# Redesigning a nanobody against a Micrococcaceae addiction module protein

The target was an addiction module protein from Micrococcaceae, and the site was a helical surface mixing hydrophobic and charged side chains.

Target sequence: MNSSKLNHYLNDPRGPEEVLPILTAEDLANLLDALYRNLDTPEPEFGAQAWYEMAVEESCRRSAASPDGAAHGVA

Starting nanobody (VHH), numbered sequentially along the chain: EVQLVESGGGVVQPGGSLRLSCAASGFPLSVGFLYWYRQAAGIERELIASIRISGVTDYVDSVKGRFTISRDNSENTMYLQMNSLRAEDTGLYYCAASRYRGGRKLRYWGQGTLVTVSS

Everything said here about structure and binding came from computational prediction, not measurement.

The site included target L32, Y36, L39, Y52 and V56, alongside acidic D33, D40 and E53 and basic R37. All three binding loops of the nanobody, CDR1 to CDR3, reached it. Each round mutated the best design so far, called the working design.

## Round 1: R99→L + G102→Y

In CDR3, R99 grazed target Y36, Y52 and V56, while the G102 backbone hydrogen-bonded to target E53. Predicted binding decreased. Y102 kept that bond and L99 remained peripheral, but binder S98 lost its hydrogen bond to target Y36, which may have contributed.

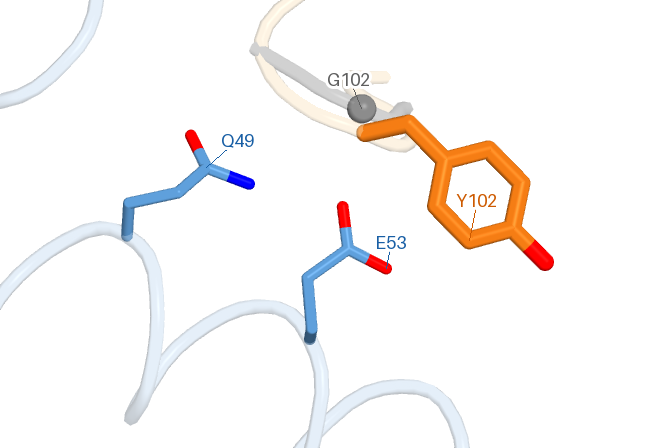
G102→Y beside target Q49 and E53, with the old side chain gray, the new one orange and target residues blue. Each close-up shows one of several predicted models, with close polar atoms joined by dashes; the text counts only contacts that most of the models share.

## Round 2: R99→N + Y100→F

Next to the peripheral R99, binder Y100 lay against target Y36, L39, D40 and Y52, hydrogen-bonding to D40, the L39 backbone and, through its own backbone, Y52. Compared with the working design, the pair gave looser predicted binding. No reliable pose emerged, and neither mutation could be blamed alone.

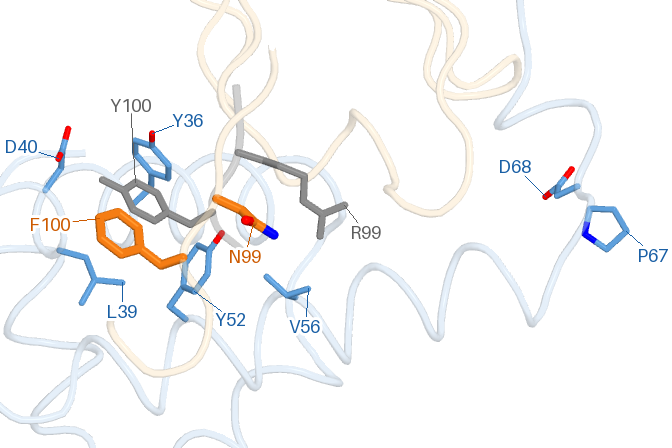
R99→N + Y100→F near target Y36, L39, D40, Y52 and V56.

## Round 3: G26→S + Y100→H

G26 in CDR1 had no lasting contact, whereas Y100 sat among target Y36, L39, D40 and Y52. The mutations sharply reduced predicted affinity. The pose was uncertain, but smaller, more polar histidine may have suited that largely hydrophobic patch poorly.

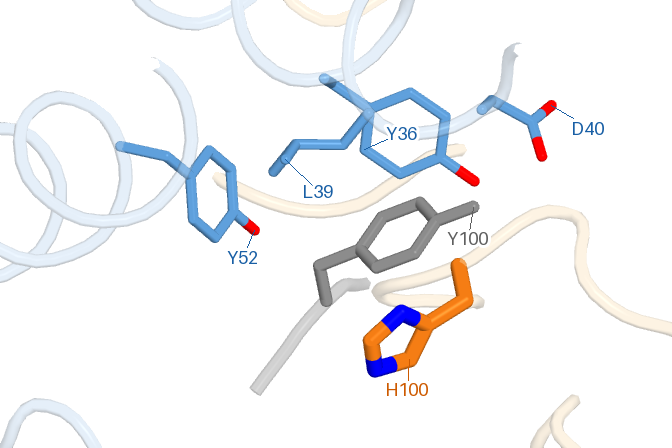
Y100→H laid onto the earlier pose, with target Y36, L39, D40 and Y52.

## Round 4: F33→L + G103→F

F33 in CDR1 rested against target D33, Y36 and R37, and G103 in CDR3 brushed target Q49 and E53. Introduced into the working design, the pair produced a loss in computed binding. L33 retained only target Y36, while F103 reached target L39 and Q49. The added packing apparently did not offset the pair's costs.

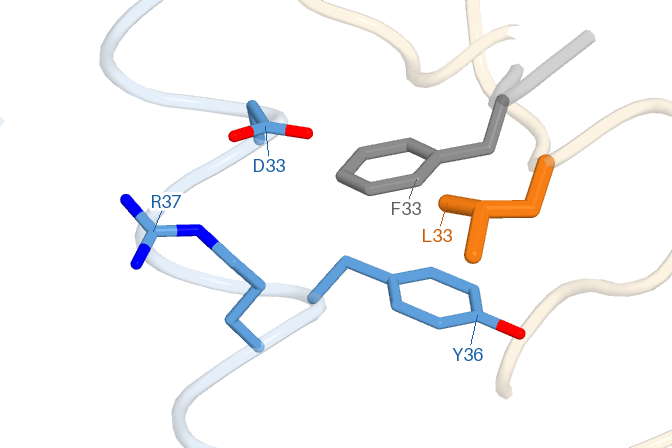
F33→L beside target D33, Y36 and R37.

## Round 5: G26→H + R99→Y

G26 made no steady contact, and R99 only skimmed target Y36, Y52 and V56. This binder was a comparable hit in the predictions and was not kept. H26 stayed unengaged and Y99 merely grazed target Y36 and Y52, probably explaining the indifference.

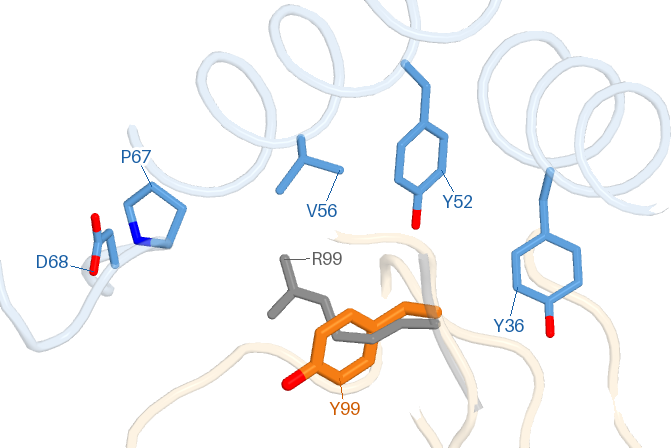
R99→Y near target Y36, Y52 and V56.

## Round 6: S30→N + F33→D

In CDR1, S30 brushed target S59, and F33 covered target D33, Y36 and R37. Predicted binding increased, and this became the working design.

Binder D33 still touched target Y36 and formed a salt bridge with target R37, while binder N30 made only glancing contacts. A small polar residue plausibly suited this charged spot better than a ring, although neither mutation was isolated. The gain came despite the nearby like charge of target D33, which also lost its salt bridge to binder R52.

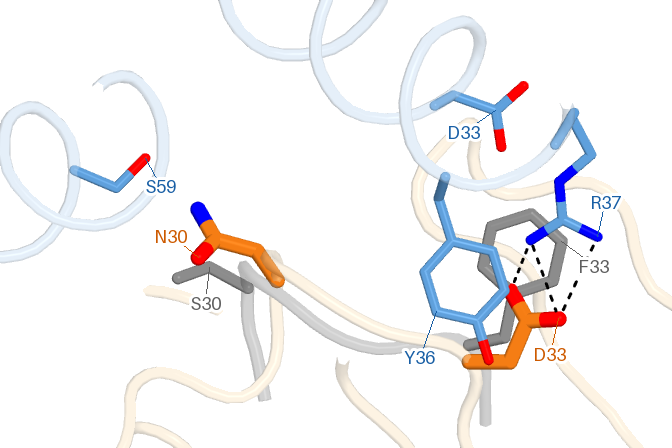
S30→N + F33→D with target D33, Y36, R37 and S59.

## Round 7: S54→K + Y100→L

S54 in CDR2 touched target D33 and made a backbone hydrogen bond to it, while Y100 occupied the patch around target L39. Compared with the working design, modelled binding was far looser. K54 lost that bond, and L100 lost contact with target D40 and the bond to target L39. Leucine may have filled the patch less well than an aromatic ring.

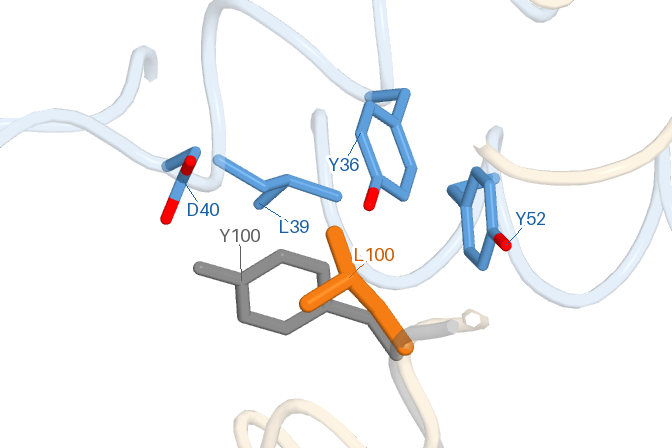
Y100→L among target Y36, L39, D40 and Y52.

## Round 8: N30→I

Binder N30 lightly touched target L32 and S59. The substitution reduced predicted affinity. I30 grazed those residues and target S63, and binder R52 regained its salt bridge, so the contacts did not explain the loss.

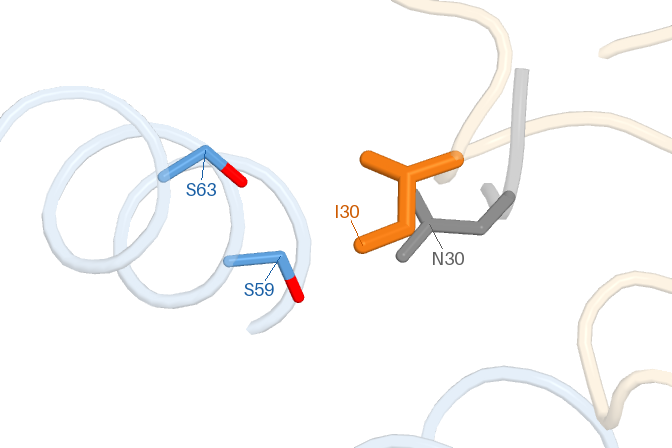
N30→I near target S59 and S63.

## Round 9: G32→L + S98→L

G32 in CDR1 and S98 in CDR3 each just reached target Y36. Introduced together, the leucines produced a large loss in predicted binding. The binder could not be placed reliably, perhaps because the added bulk crowded that tyrosine.

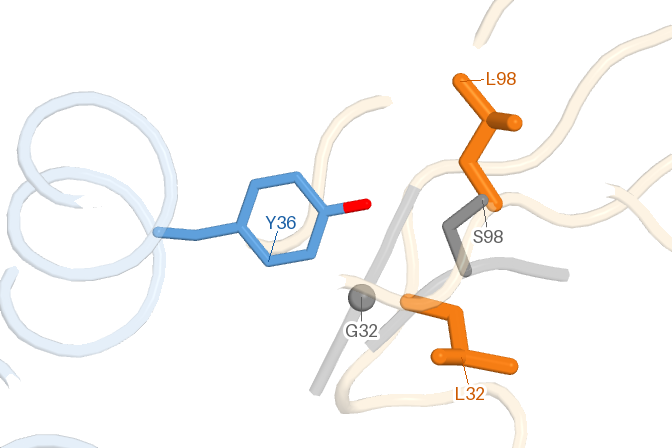
G32→L + S98→L around target Y36.

## Round 10: G102→L

G102 hydrogen-bonded to target E53 through its backbone. The mutant was predicted to be a comparable hit and was not adopted. L102 preserved the bond, which needs no particular side chain and likely explains the tolerance. Elsewhere, a hydrogen bond to target S59 appeared and one to target D33 disappeared.

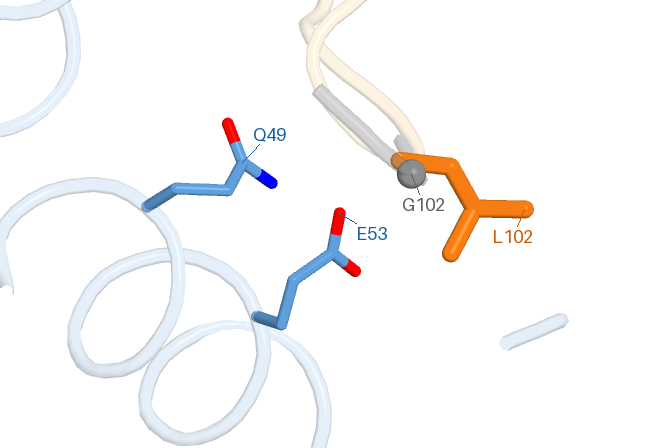
G102→L beside target Q49 and E53.

## Round 11: Y100→F

Y100 packed among target Y36, L39, D40 and Y52, its hydroxyl bonding to D40 and the L39 backbone. Computed binding increased, and the mutation was carried forward.

F100 kept the packing without those side-chain bonds, and binder I53, S98 and K105 gained packing against target A29, Y36 and D40, respectively. Burying a hydroxyl means stripping away its water, a cost that tyrosine's bonds may not have repaid. In hindsight, round 2's loss probably reflected R99→N or the different background.

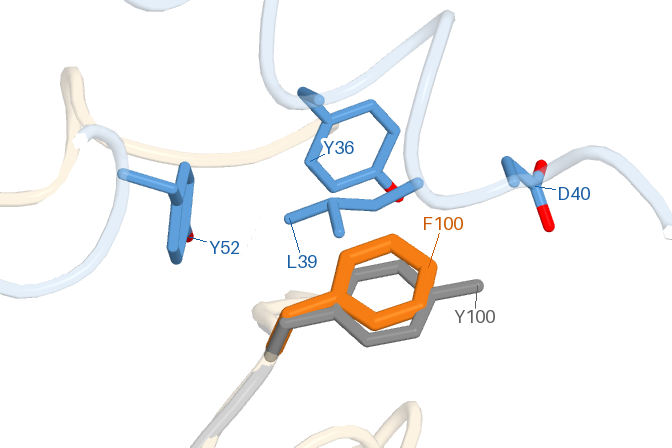
Y100→F among target Y36, L39, D40 and Y52.

## Round 12: N30→V + F100→V

Binder N30 skimmed target L32 and S59, and F100 filled the patch around target L39. Against the working design, the pair gave much looser predicted binding. The pose shifted: V30 met target S59, V100 lost target D40, and binder V31 lost its backbone bond to target Y52. Valine was probably too short to replace the ring.

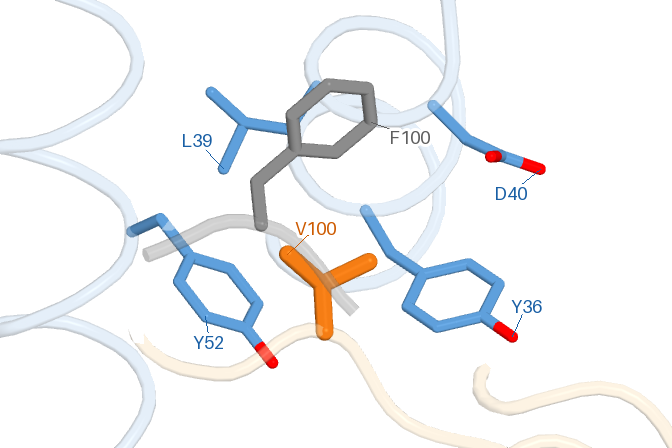
F100→V among target Y36, L39, D40 and Y52.

## Round 13: D33→F + F100→Y

Binder D33 paired with target R37, and F100 lay against target Y36, L39, D40 and Y52. Restoring both starting residues greatly reduced expected affinity. Their original contacts returned, including tyrosine's hydrogen bonds, but the bridge to target R37 vanished. The result suggested that added hydrogen bonds need not improve an interface.

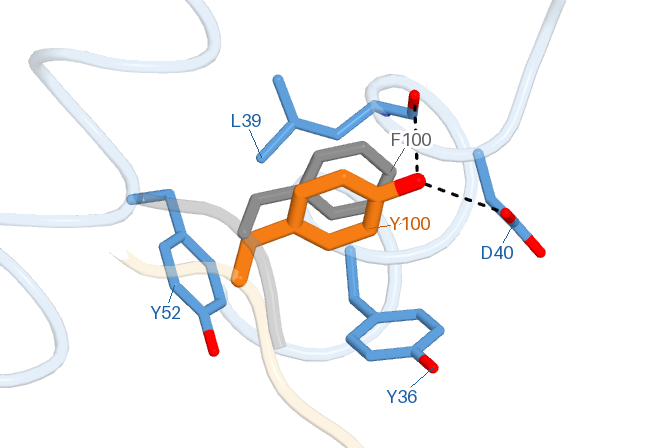
F100→Y among target Y36, L39, D40 and Y52.

## Round 14: D33→S + R101→K

Binder D33 contacted target Y36 and R37, while R101 in CDR3 grazed target E53. In the working design, the pair produced no net change in predicted binding and was set aside. S33 kept only target Y36, and K101 had no steady contact. Being small and polar may therefore have mattered more at position 33 than the salt bridge.

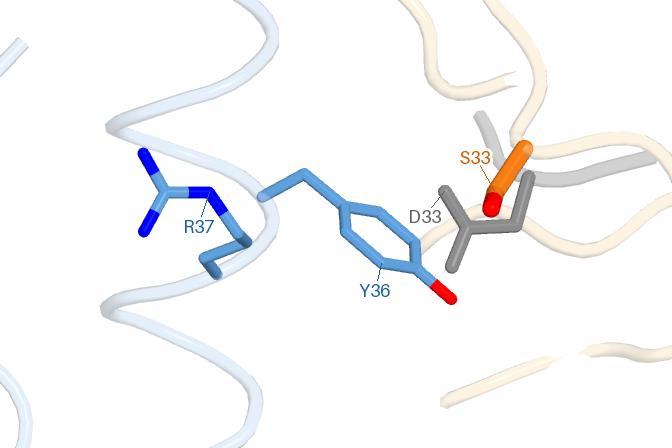
D33→S beside target Y36 and R37.

## Round 15: R52→T + S54→L

In CDR2, R52 pressed against the like-charged target R37, and S54 touched target D33. This binder was a stronger predicted hit and became the working design.

T52 only brushed target D33 and R37, while L54 spread across target A29, N30 and D33. Binder V31 also gained contact with target L32. Relief of charge repulsion and broader packing were both plausible causes, but their shares could not be separated.

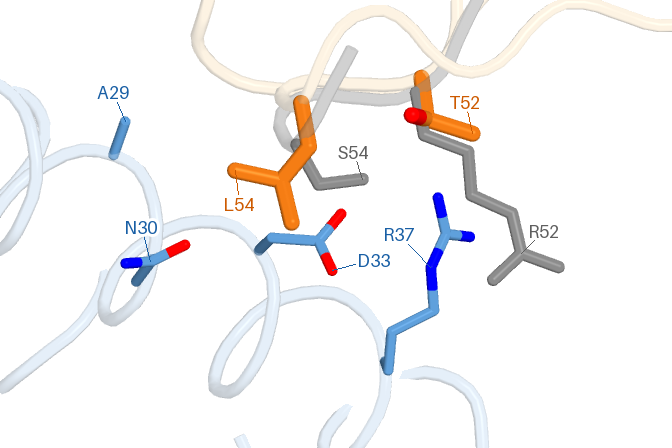
R52→T + S54→L with target A29, N30, D33 and R37.

## Round 16: F100→I + G103→S

F100 contacted target Y36, L39, D40 and Y52, and G103 skimmed target Q49 and E53. Predicted binding fell steeply. No dependable pose remained, though the result fitted the earlier hints that position 100 needed a broad ring.

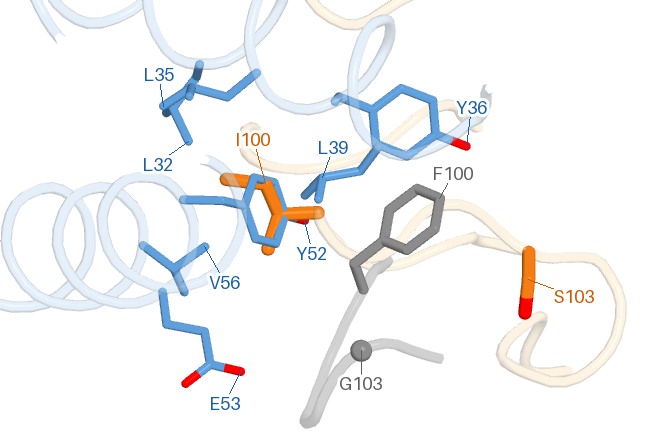
F100→I + G103→S laid onto the earlier pose, with target Y36, L39, Y52 and E53.

## Round 17: V31→Y + G32→E

In CDR1, V31 nestled against target L32 and V56, its backbone bonding to target Y52, while G32 grazed target Y36. Relative to the working design, computed binding was far looser. The pose was unresolved, but either larger side chain may have overcrowded this close approach.

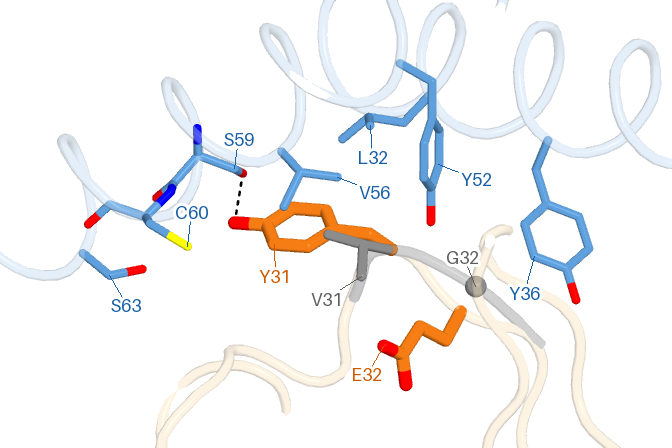
V31→Y + G32→E near target L32, Y36, Y52 and V56.

## Round 18: S98→D

S98 made slight contact with target Y36. The substitution was neutral for predicted affinity and was not retained. D98 packed against that tyrosine, but gained no salt bridge that might have rewarded its charge.

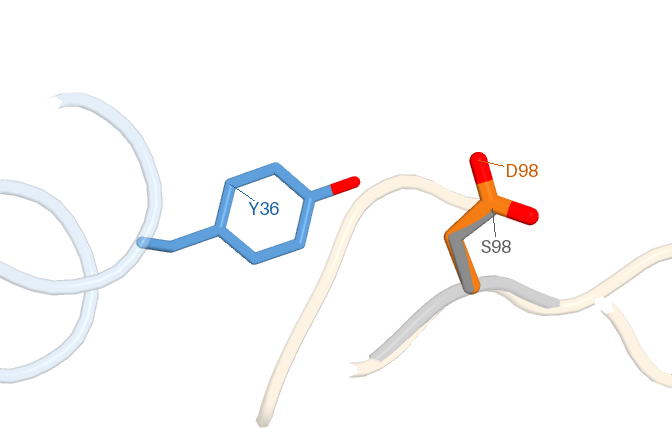
S98→D beside target Y36.

## Round 19: D33→W

Binder D33 touched target Y36 and formed a salt bridge with target R37. Introduced into the working design, tryptophan produced a large loss in modelled binding. W33 lay against both residues without the bridge, and the pose shifted. Since serine had been tolerated, bulk was the likelier problem.

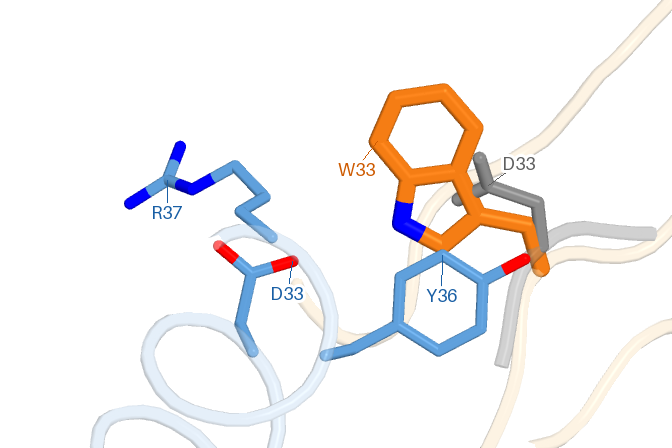
D33→W beside target D33, Y36 and R37.

## The resulting design

The best design came from round 15 and carried S30→N + F33→D + R52→T + S54→L + Y100→F. It was predicted to bind far better than the start, with a confidently modelled interface.

Final sequence: EVQLVESGGGVVQPGGSLRLSCAASGFPLNVGDLYWYRQAAGIERELIASITILGVTDYVDSVKGRFTISRDNSENTMYLQMNSLRAEDTGLYYCAASRFRGGRKLRYWGQGTLVTVSS

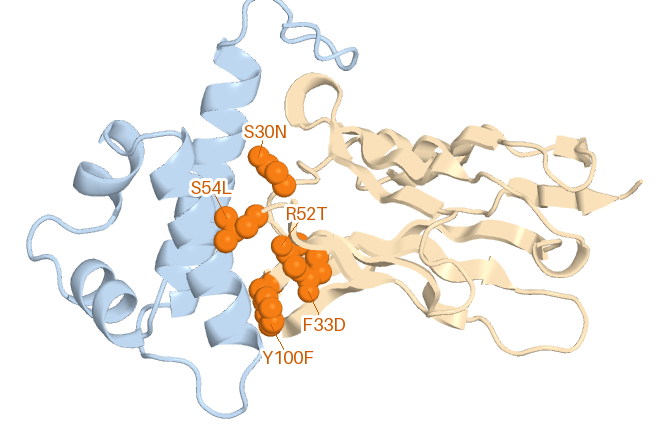
The final complex, with the target pale blue, the binder pale orange and side chains that differ from the start as orange spheres.

## What this target wants from a binder

In CDR3, the predictions favored phenylalanine at position 100, against target Y36, L39, D40 and Y52. It outperformed tyrosine, and variants with histidine, leucine, valine or isoleucine there fared far worse, though each carried a second mutation. Binder K105, never varied, paired with target D40, and the backbone at position 102 bonded to target E53.

In CDR1, they favored a small polar residue at 33, facing target Y36 and R37, and asparagine over isoleucine at 30, where the final design hydrogen-bonded to target S59. Binder P28 packed against target C60, and binder V31 against target L32 and V56. In CDR2, they favored T52 and L54 together, flanking I53 along the target helix from A29 to Y36.

The clearest things to avoid were tryptophan at binder position 33 and loss of the six-membered ring at 100. Paired mutations also argued, less directly, against added bulk around binder positions 31 and 32 and against positive charge beside target R37.